Substitutions in a minibinder against an ANTAR domain-containing protein

The target is an ANTAR domain-containing protein from Intrasporangium.

Target sequence: MGTETSGTDDLTRRVDELSAQLALARADIDLLLESSGRTGLRLDANEVEAGRTRGQADSDRERIKLLEDRAVLDRELLAEIRREGVLLEGENRSLHEALQAARAIGAAVGIVMALRGIREVEAFGVLRVASQARNRTLRAVADDVVASGDLSSLPEI

Starting binder sequence: SKEELKEKAIDLLAEAMFSYSQLETFYEAISGDPDLKDIAEEAEEFMEVLLKIMKELKEILKELN

A model of the two together, with the target as the first chain:
């Protein structure tokens, strides 16, 4: 282990740390989304829509900040693509593969939602459990669901 | 291996991208309601965490190419 891979060992550590950070963030996000759906936001869907109009000034500042942060990420991705106009095709392929995987995950979540009658956060949880149980990537699990159009590829939990 | 690490980073980036989109939809649905301000702020904090994670994964993928 590590004869040729001093830099790769550092990258492995960084990826493992980011994996742990993402797992913690995901757990917090799941709790937020589940509690909001259970605490009355679901029962007051019209009130959630109306809330967008009541806090207009403060909400507009926060929305603009959020969109600015998202736009920064989009600009960074676009800048990477422009730089990679003179870079190796492999770097462009990796970013493109991640985007396609995210879209496949979304599609699979939609199928699980429709066929099991559950919410998005729960459907995503089904995919994560399947990924962990089978030691497969989320992309691979999502691809199987999308290809079959049913849930036969998911473990019966 | 370098290829296994790349696959893992791509999969993490995809999960982060999906999670960000999910939170953005949620945030937009509730961001205008002052009664939901604390919830919206939490969503925004988690979105910022996801942005940082995505940026770091992108840098790692660049180094792996």
């Amino acid at each position: 282990m590590g004869t040729e891979t001093s830099g790769t060992d550092d990258l492995t550590r960084r990826v493992d740390e980011l994996s742990a950070q993402l797992a913690l963030a995901r757990a917090d996000i799941d709790l937020l989304l589940e509690s909001s759906g259970r605490t009355g936001l679901r029962l007051d869907a019209n009130e959630v829509e109306a809330g967008r109009t009541r806090g207009q000034a403060d909400s507009d500042r926060e929305r603009i900040k959020l969109l600015e942060d998202r736009a920064v990420l989009d600009r960074e991705l676009l800048a990477e693509i422009r730089r990679e106009g003179v870079l190796l095709e492999g770097e462009n392929r990796s970013l493109h593969e991640a985007l396609q995987a995210a879209r496949a995950i979304g599609a699979a979540v939609g199928i699980v939602m429709a066929l099991r009658g559950i919410r998005e956060v729960e459907a995503f949880g089904v995919l994560r459990v399947a990924s962990q149980a089978r030691n497969r990537t989320l992309r691979a699990v999502a691809d199987d669901v999308v290809a079959s159009g049913d849930l036969s590829s998911l473990p019966e939990i | 291996s370098k290829e296994e690490l790349k696959e893992k980073a791509i999969d993490l980036l995809a999960e982060a991208m999906f999670s960000y989109s999910q939170l953005e939809t949620f945030y937009e649905a509730i961001s205008g309601d002052p009664d939901l301000k604390d919830i919206a702020e939490e969503a925004e904090e988690f979105m910022e965490v996801l942005l940082k994670i995505m940026k770091e994964l992108k840098e790692i993928l660049k180094e792996l190419n």

All structures and outcomes described here are computed predictions, and none comes from an experiment.

Round 1. From what the model says, L51I likely diminishes binding. The binder's L51, in its second helix, only grazes target D69 and L73, and isoleucine settles against D69. Meanwhile, in the first helix, binder E7 leaves target T137, and binder D11 loses its packing on target L138 and its hydrogen bond to the R139 backbone. These distant losses may outweigh the local gain, and the starting design remains the parent sequence.

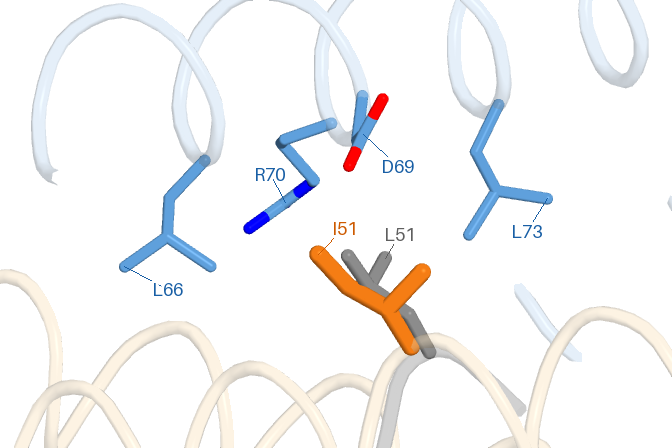
L51I beside target L66, D69, R70 and L73, with the old side chain gray, the new one orange and target residues blue. Only one of the repeated predictions is pictured each time, with dashes for its possible hydrogen bonds; the text counts only contacts that most of the models share.

Round 2. The I39D/K55R/K58L variant is predicted to be beneficial. All three positions lie in the second helix. Isoleucine 39 hardly reaches target L32 and S36, whereas aspartate packs against the first and hydrogen-bonds to the second. Lysine 55 has no stable partner, but arginine lies along target E80 and I81, forming both a salt bridge and a backbone hydrogen bond with E80. Position 58 trades target L77 and L95 for I81, a nonpolar match for leucine. Elsewhere, binder M17, S21 and Q22 gain contacts with target L73, R70 and E120, respectively. No single substitution can be credited, and all three enter the parent sequence.

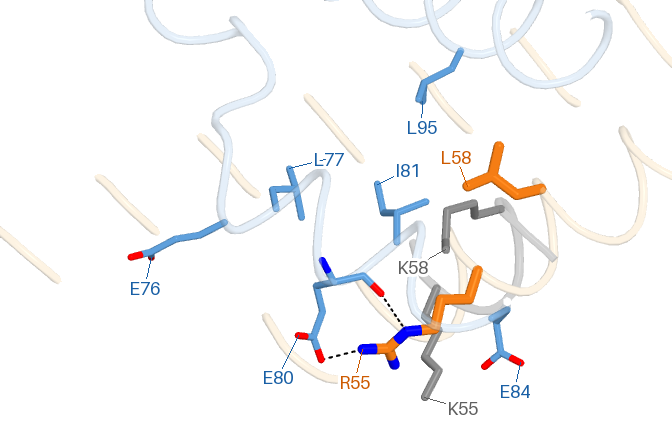
K58L and K55R among target E76, L77, E80, I81, E84 and L95.

Round 3. Predicted affinity for the target after E56Q is essentially unchanged. Glutamine keeps this second-helix position against target L18 but gives up the salt bridge to target R14, while binder R55 and I60 each lose a contact. The salt bridge seems dispensable, perhaps because water competes well for charges at a surface. The parent sequence keeps E56.

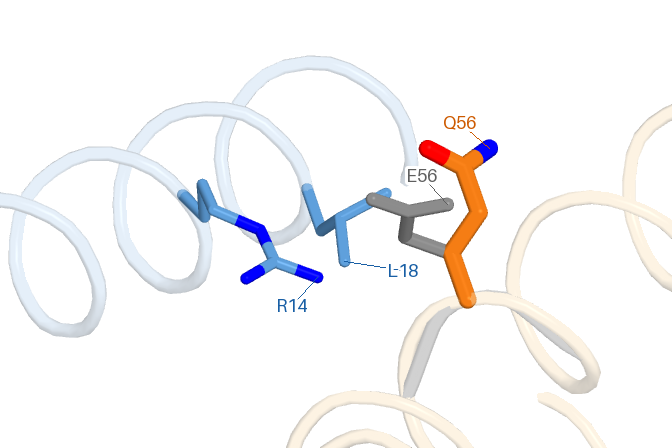
E56Q next to target R14 and L18.

Round 4. Modelling A29S/M54L/K62H suggests poorer binding to the target. Position 29, in the first helix, goes from brushing target L43 to having no lasting contact. In the second helix, leucine 54 lacks the contact that methionine makes with target I81, and binder R55 loses its hydrogen bond to the target E80 backbone. Histidine 62 keeps lysine's packing on target E91, adds a hydrogen bond to it and reaches L88. The losses around E80 and I81 may dominate, although the three effects cannot be separated. None is retained.

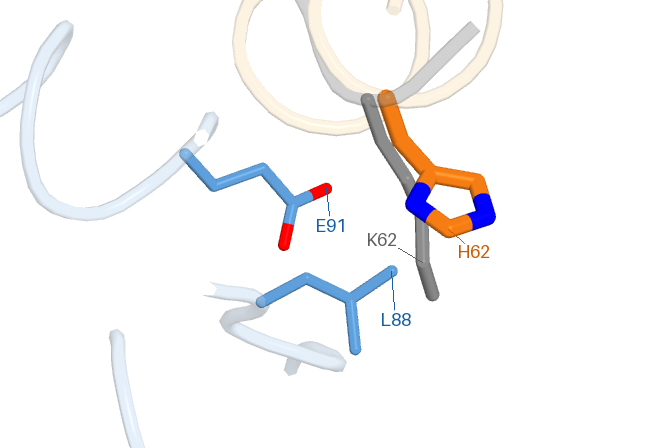
K62H beside target L88 and E91.

Round 5. According to the model, E24Q/E42I/L64Q likely weakens binding. Position 24, in the first helix, goes from no steady contact to a faint one with target D74. In the second helix, isoleucine 42 rests on target L32 just as glutamate does, while glutamine 64 all but loses leucine's hold on target L11. Binder F46 and E63 also come away from target L32 and L11. Thinner cover over these two leucines is a plausible cause, and the parent sequence stands.

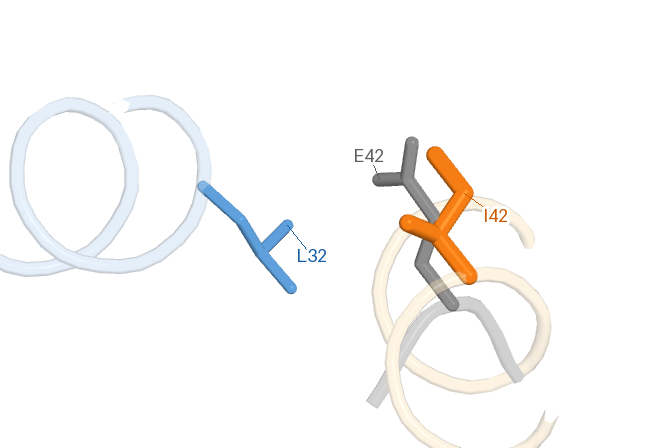
E42I against target L32.

Round 6. The L5F/E15W/L57R variant is predicted to be severely detrimental. The model cannot place it on the target with confidence, so its contacts are unknown. In the parent sequence, binder L5 covers target L11, T12 and V15, binder E15 fits against target L22, F124 and L138, and binder L57 rests on target L18. Two bulkier side chains in the first helix and a charge at a nonpolar contact in the second could each be disruptive. The variant is discarded.

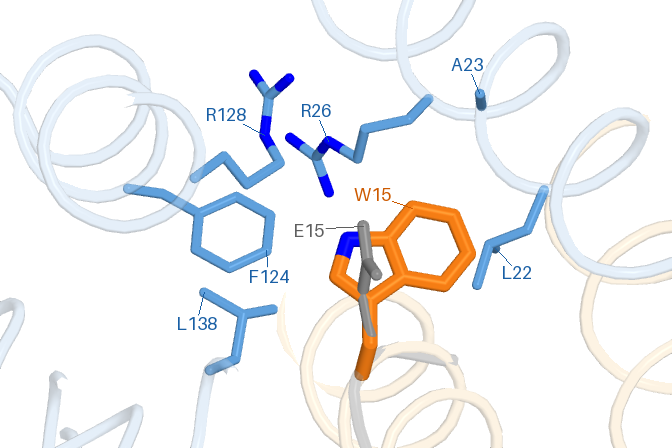
E15W laid onto the earlier design's pose, near target L22, A23, R26, F124, R128 and L138.

Round 7. Predicted affinity after F18D is greatly reduced. From the middle of the first helix, the binder's F18 packs into a nonpolar patch formed by target I105, G106, V109 and F124. Aspartate holds no contact, the binder shifts, and its I10 leaves target S94, E97 and A98. The ring appears to be an anchor that a small, charged group cannot replace, and the parent sequence keeps it.

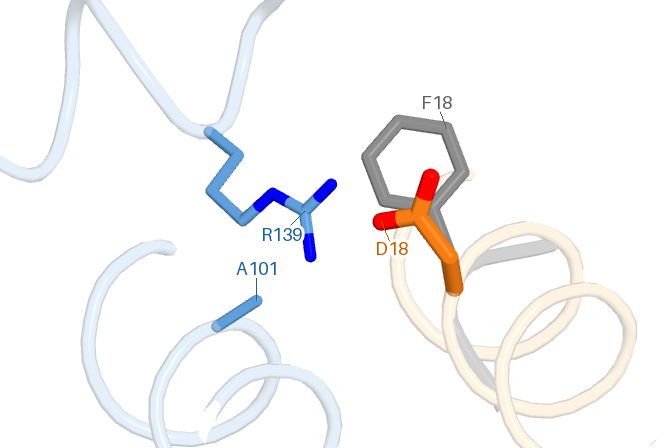
F18D near target A101 and R139, with the old binder laid onto the new pose.

Round 8. Modelling F18E suggests poorer binding. Glutamate also abandons the nonpolar patch and only skims target R139. The binder again shifts and loses the same I10 contacts, although its T25 now meets target F124. The penalty is smaller than with aspartate, for reasons the contacts leave unclear, but both results point to a need for nonpolar bulk here. F18 stays.

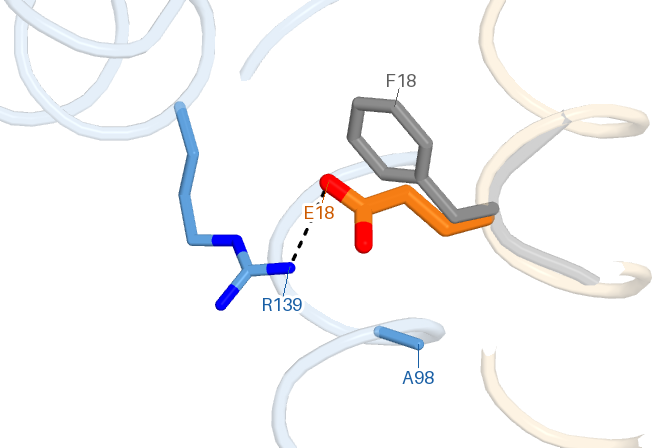
F18E near target A98 and R139, with the old binder laid onto the new pose.

Round 9. By the model's account, Y20H likely diminishes binding sharply. In the parent sequence, this first-helix tyrosine lies against target L77, whereas the smaller, more polar histidine finds no steady partner. Binder D11, A14 and M17 also lose contacts with target R139, A102 and L73, respectively. The larger ring may help seat a long stretch of the helix, and Y20 is kept.

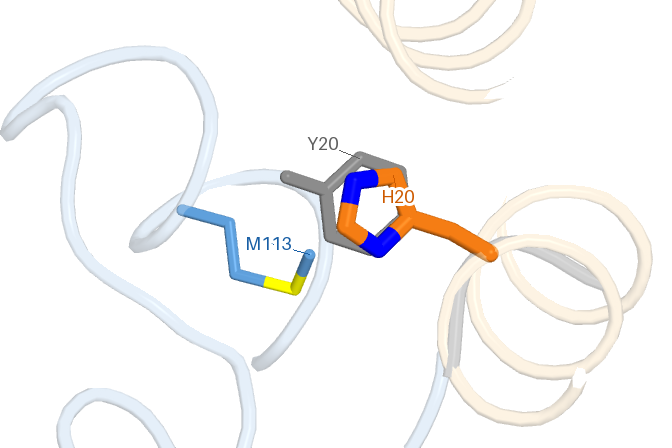
Y20H with target M113, the old binder laid onto the new pose.

Round 10. The predicted verdict on L13K is detrimental. Lysine still touches target A98 from the first helix, as leucine does, but the binder moves, and its M17, Y20 and S21 part from target L73, L77 and R70. A charge may be poorly tolerated against this nonpolar surface, even when the local contact survives. The parent sequence is unchanged.

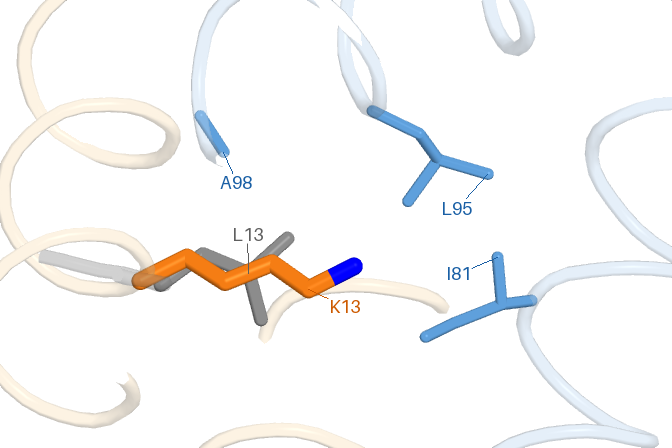
L13K among target I81, L95 and A98.

Round 11. Computed affinity after A9V/D11E/N65S is much reduced. In the first helix, valine 9 gains a contact with target V15 that alanine lacks. Aspartate 11 packs on target T137 and L138 and hydrogen-bonds to the backbone of L138 and R139, but glutamate does none of this. At the binder's end, serine 65 exchanges packing on target G90 for a marginal touch on E91. The pose shifts, taking binder L13 and A14 off target A98. Backbone hydrogen bonds demand precise geometry, so glutamate's extra carbon is a likely culprit, though it is not tested alone. All three are dropped.

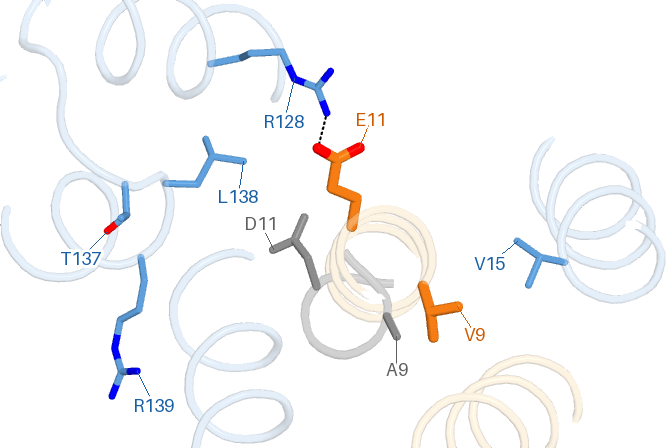
D11E and A9V near target V15, R128, T137, L138 and R139.

Round 12. Modelling M17I suggests better binding to the target. Methionine at this first-helix position touches target L73, A98 and L99, while isoleucine keeps the first two and exchanges L99 for A102. The predicted gain comes even though binder S21 loses its hydrogen bond to the target R70 backbone and binder L51 leaves target L77. A branched, less flexible side chain may fit this nonpolar surface more snugly. M17I joins the parent sequence.

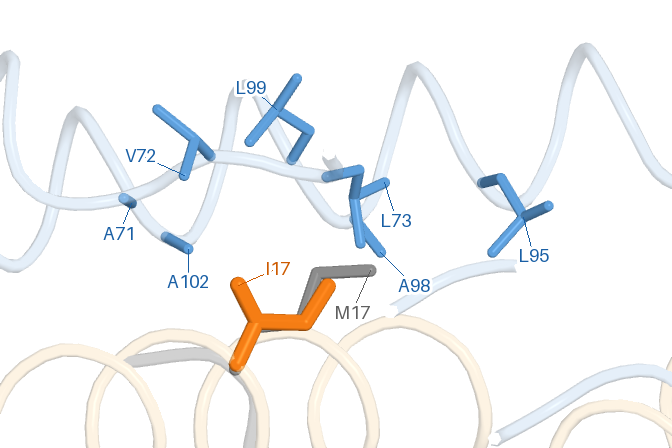
M17I among target A71, V72, L73, L95, A98, L99 and A102.

Round 13. From what the model says, Q22N/E42P/R55I likely weakens binding substantially. Glutamine 22, in the first helix, hydrogen-bonds to target R26 and E120 and packs on L33, R70 and E120. The shorter asparagine bonds to R70 and E120 but loses R26 and the packing. Proline 42 still meets target L32, yet prolines tend to distort helices. Isoleucine 55 escapes the like charge of target R83, but surrenders arginine's hold on target E80 and I81 for a contact with E84. Any of the three could contribute, and none is carried forward.

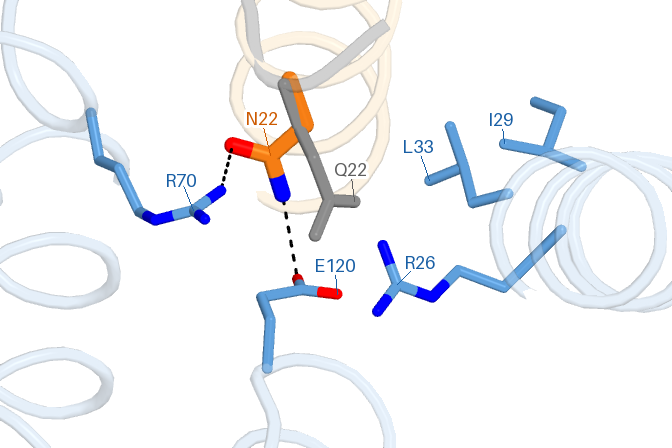
Q22N among target R26, I29, L33, R70 and E120.

Round 14. The L50F variant is predicted to be detrimental. Leucine at this second-helix position touches target I29, and phenylalanine extends to L22 and A25 as well. However, binder Q22, F46 and M54 lose their packing on target R70, L32 and I81, respectively. The ring may gain its own contacts by displacing others, and the parent sequence retains L50.

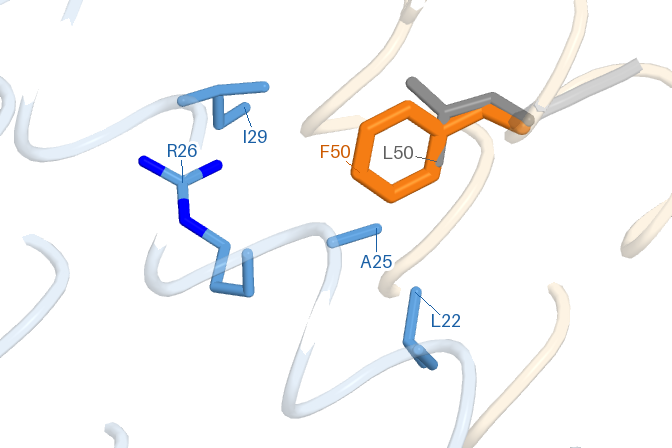
L50F against target L22, A25, R26 and I29.

Round 15. Predicted affinity after L12F falls steeply. Phenylalanine preserves this first-helix leucine's contacts with target S19 and L22 and adds V15. Binder K8 loses that same V15, while binder I17 and R55 stop packing on target L73 and E80. Although binder M54 gains target L77, the site seems too tight for a ring, and L12 is kept.

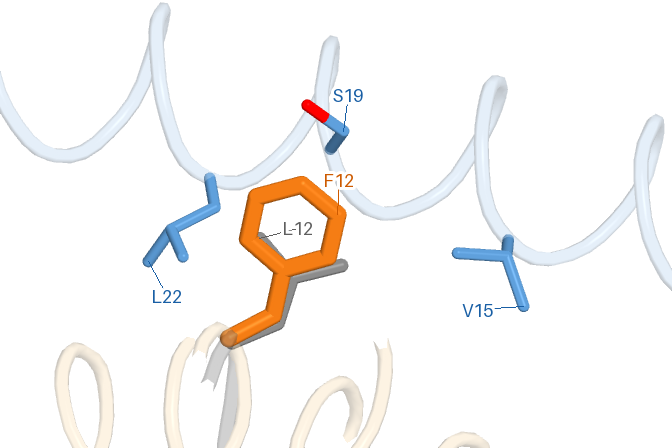
L12F against target V15, S19 and L22.

Round 16. Modelling I17M/F18H/L57W suggests far poorer binding. Restoring methionine 17 gives up target L73 and A102 for L99. Histidine 18 only grazes target G106, V109 and E120, leaving phenylalanine's patch largely uncovered, and tryptophan 57 touches just target L18, as leucine does. Binder E7 and I10 also lose contacts. The result agrees with the earlier preferences for I17 and F18, though the contribution of W57 is unknown. The parent sequence stands.

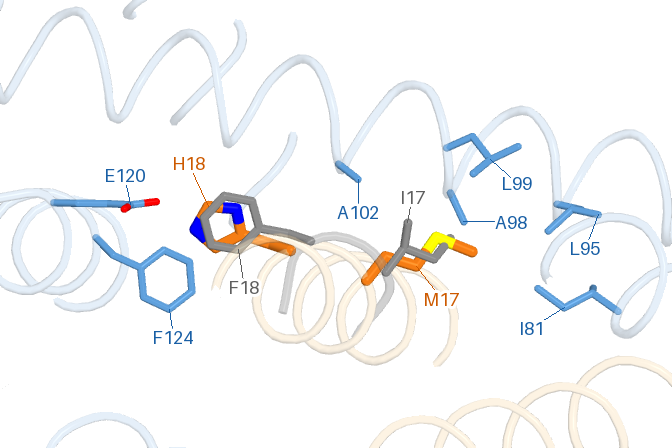
F18H and I17M near target I81, L95, A98, L99, A102, E120 and F124.

The best design overall is that of round 12, carrying M17I/I39D/K55R/K58L. It is predicted to bind far better than the starting design, with a confidently modelled interface.

Final binder sequence: SKEELKEKAIDLLAEAIFSYSQLETFYEAISGDPDLKDDAEEAEEFMEVLLKIMRELLEILKELN

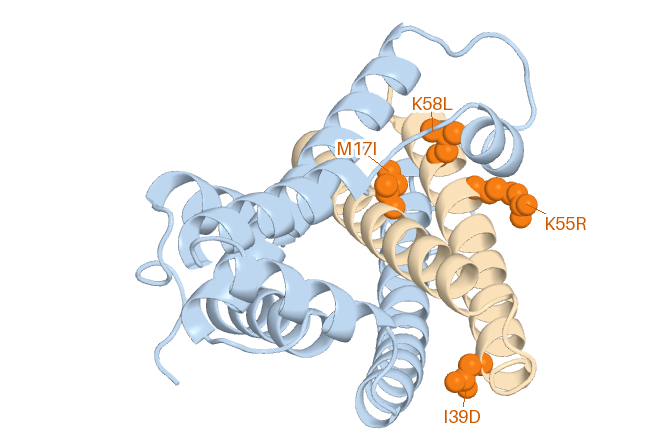
The final complex, with the target pale blue, the binder pale orange and side chains that differ from the start as orange spheres.

The predictions favor a binder whose first helix presents well-fitted nonpolar side chains. Single substitutions support F18 against target I105, G106, V109 and F124, Y20 against target L77, I17 against target L73, A98 and A102, and leucines at 12 and 13 against target L22 and A98. The second helix does better with leucine at 50 and 51 than with the alternatives tried.

On weaker evidence, from combined substitutions, they favor polar side chains of the right reach: D11 for the target backbone at L138 and R139, Q22 for target R26 and E120, D39 for target S36 and R55 for target E80. Nonpolar cover of target I81 by binder M54 and L58, and of target L11 by binder L64, has similar support, while the charge at binder position 56 appears optional.

The predictions disfavor charge at binder positions 13 and 18, histidine at 20, and aromatic bulk at 12 and 50, where added local contacts come with losses elsewhere in the interface.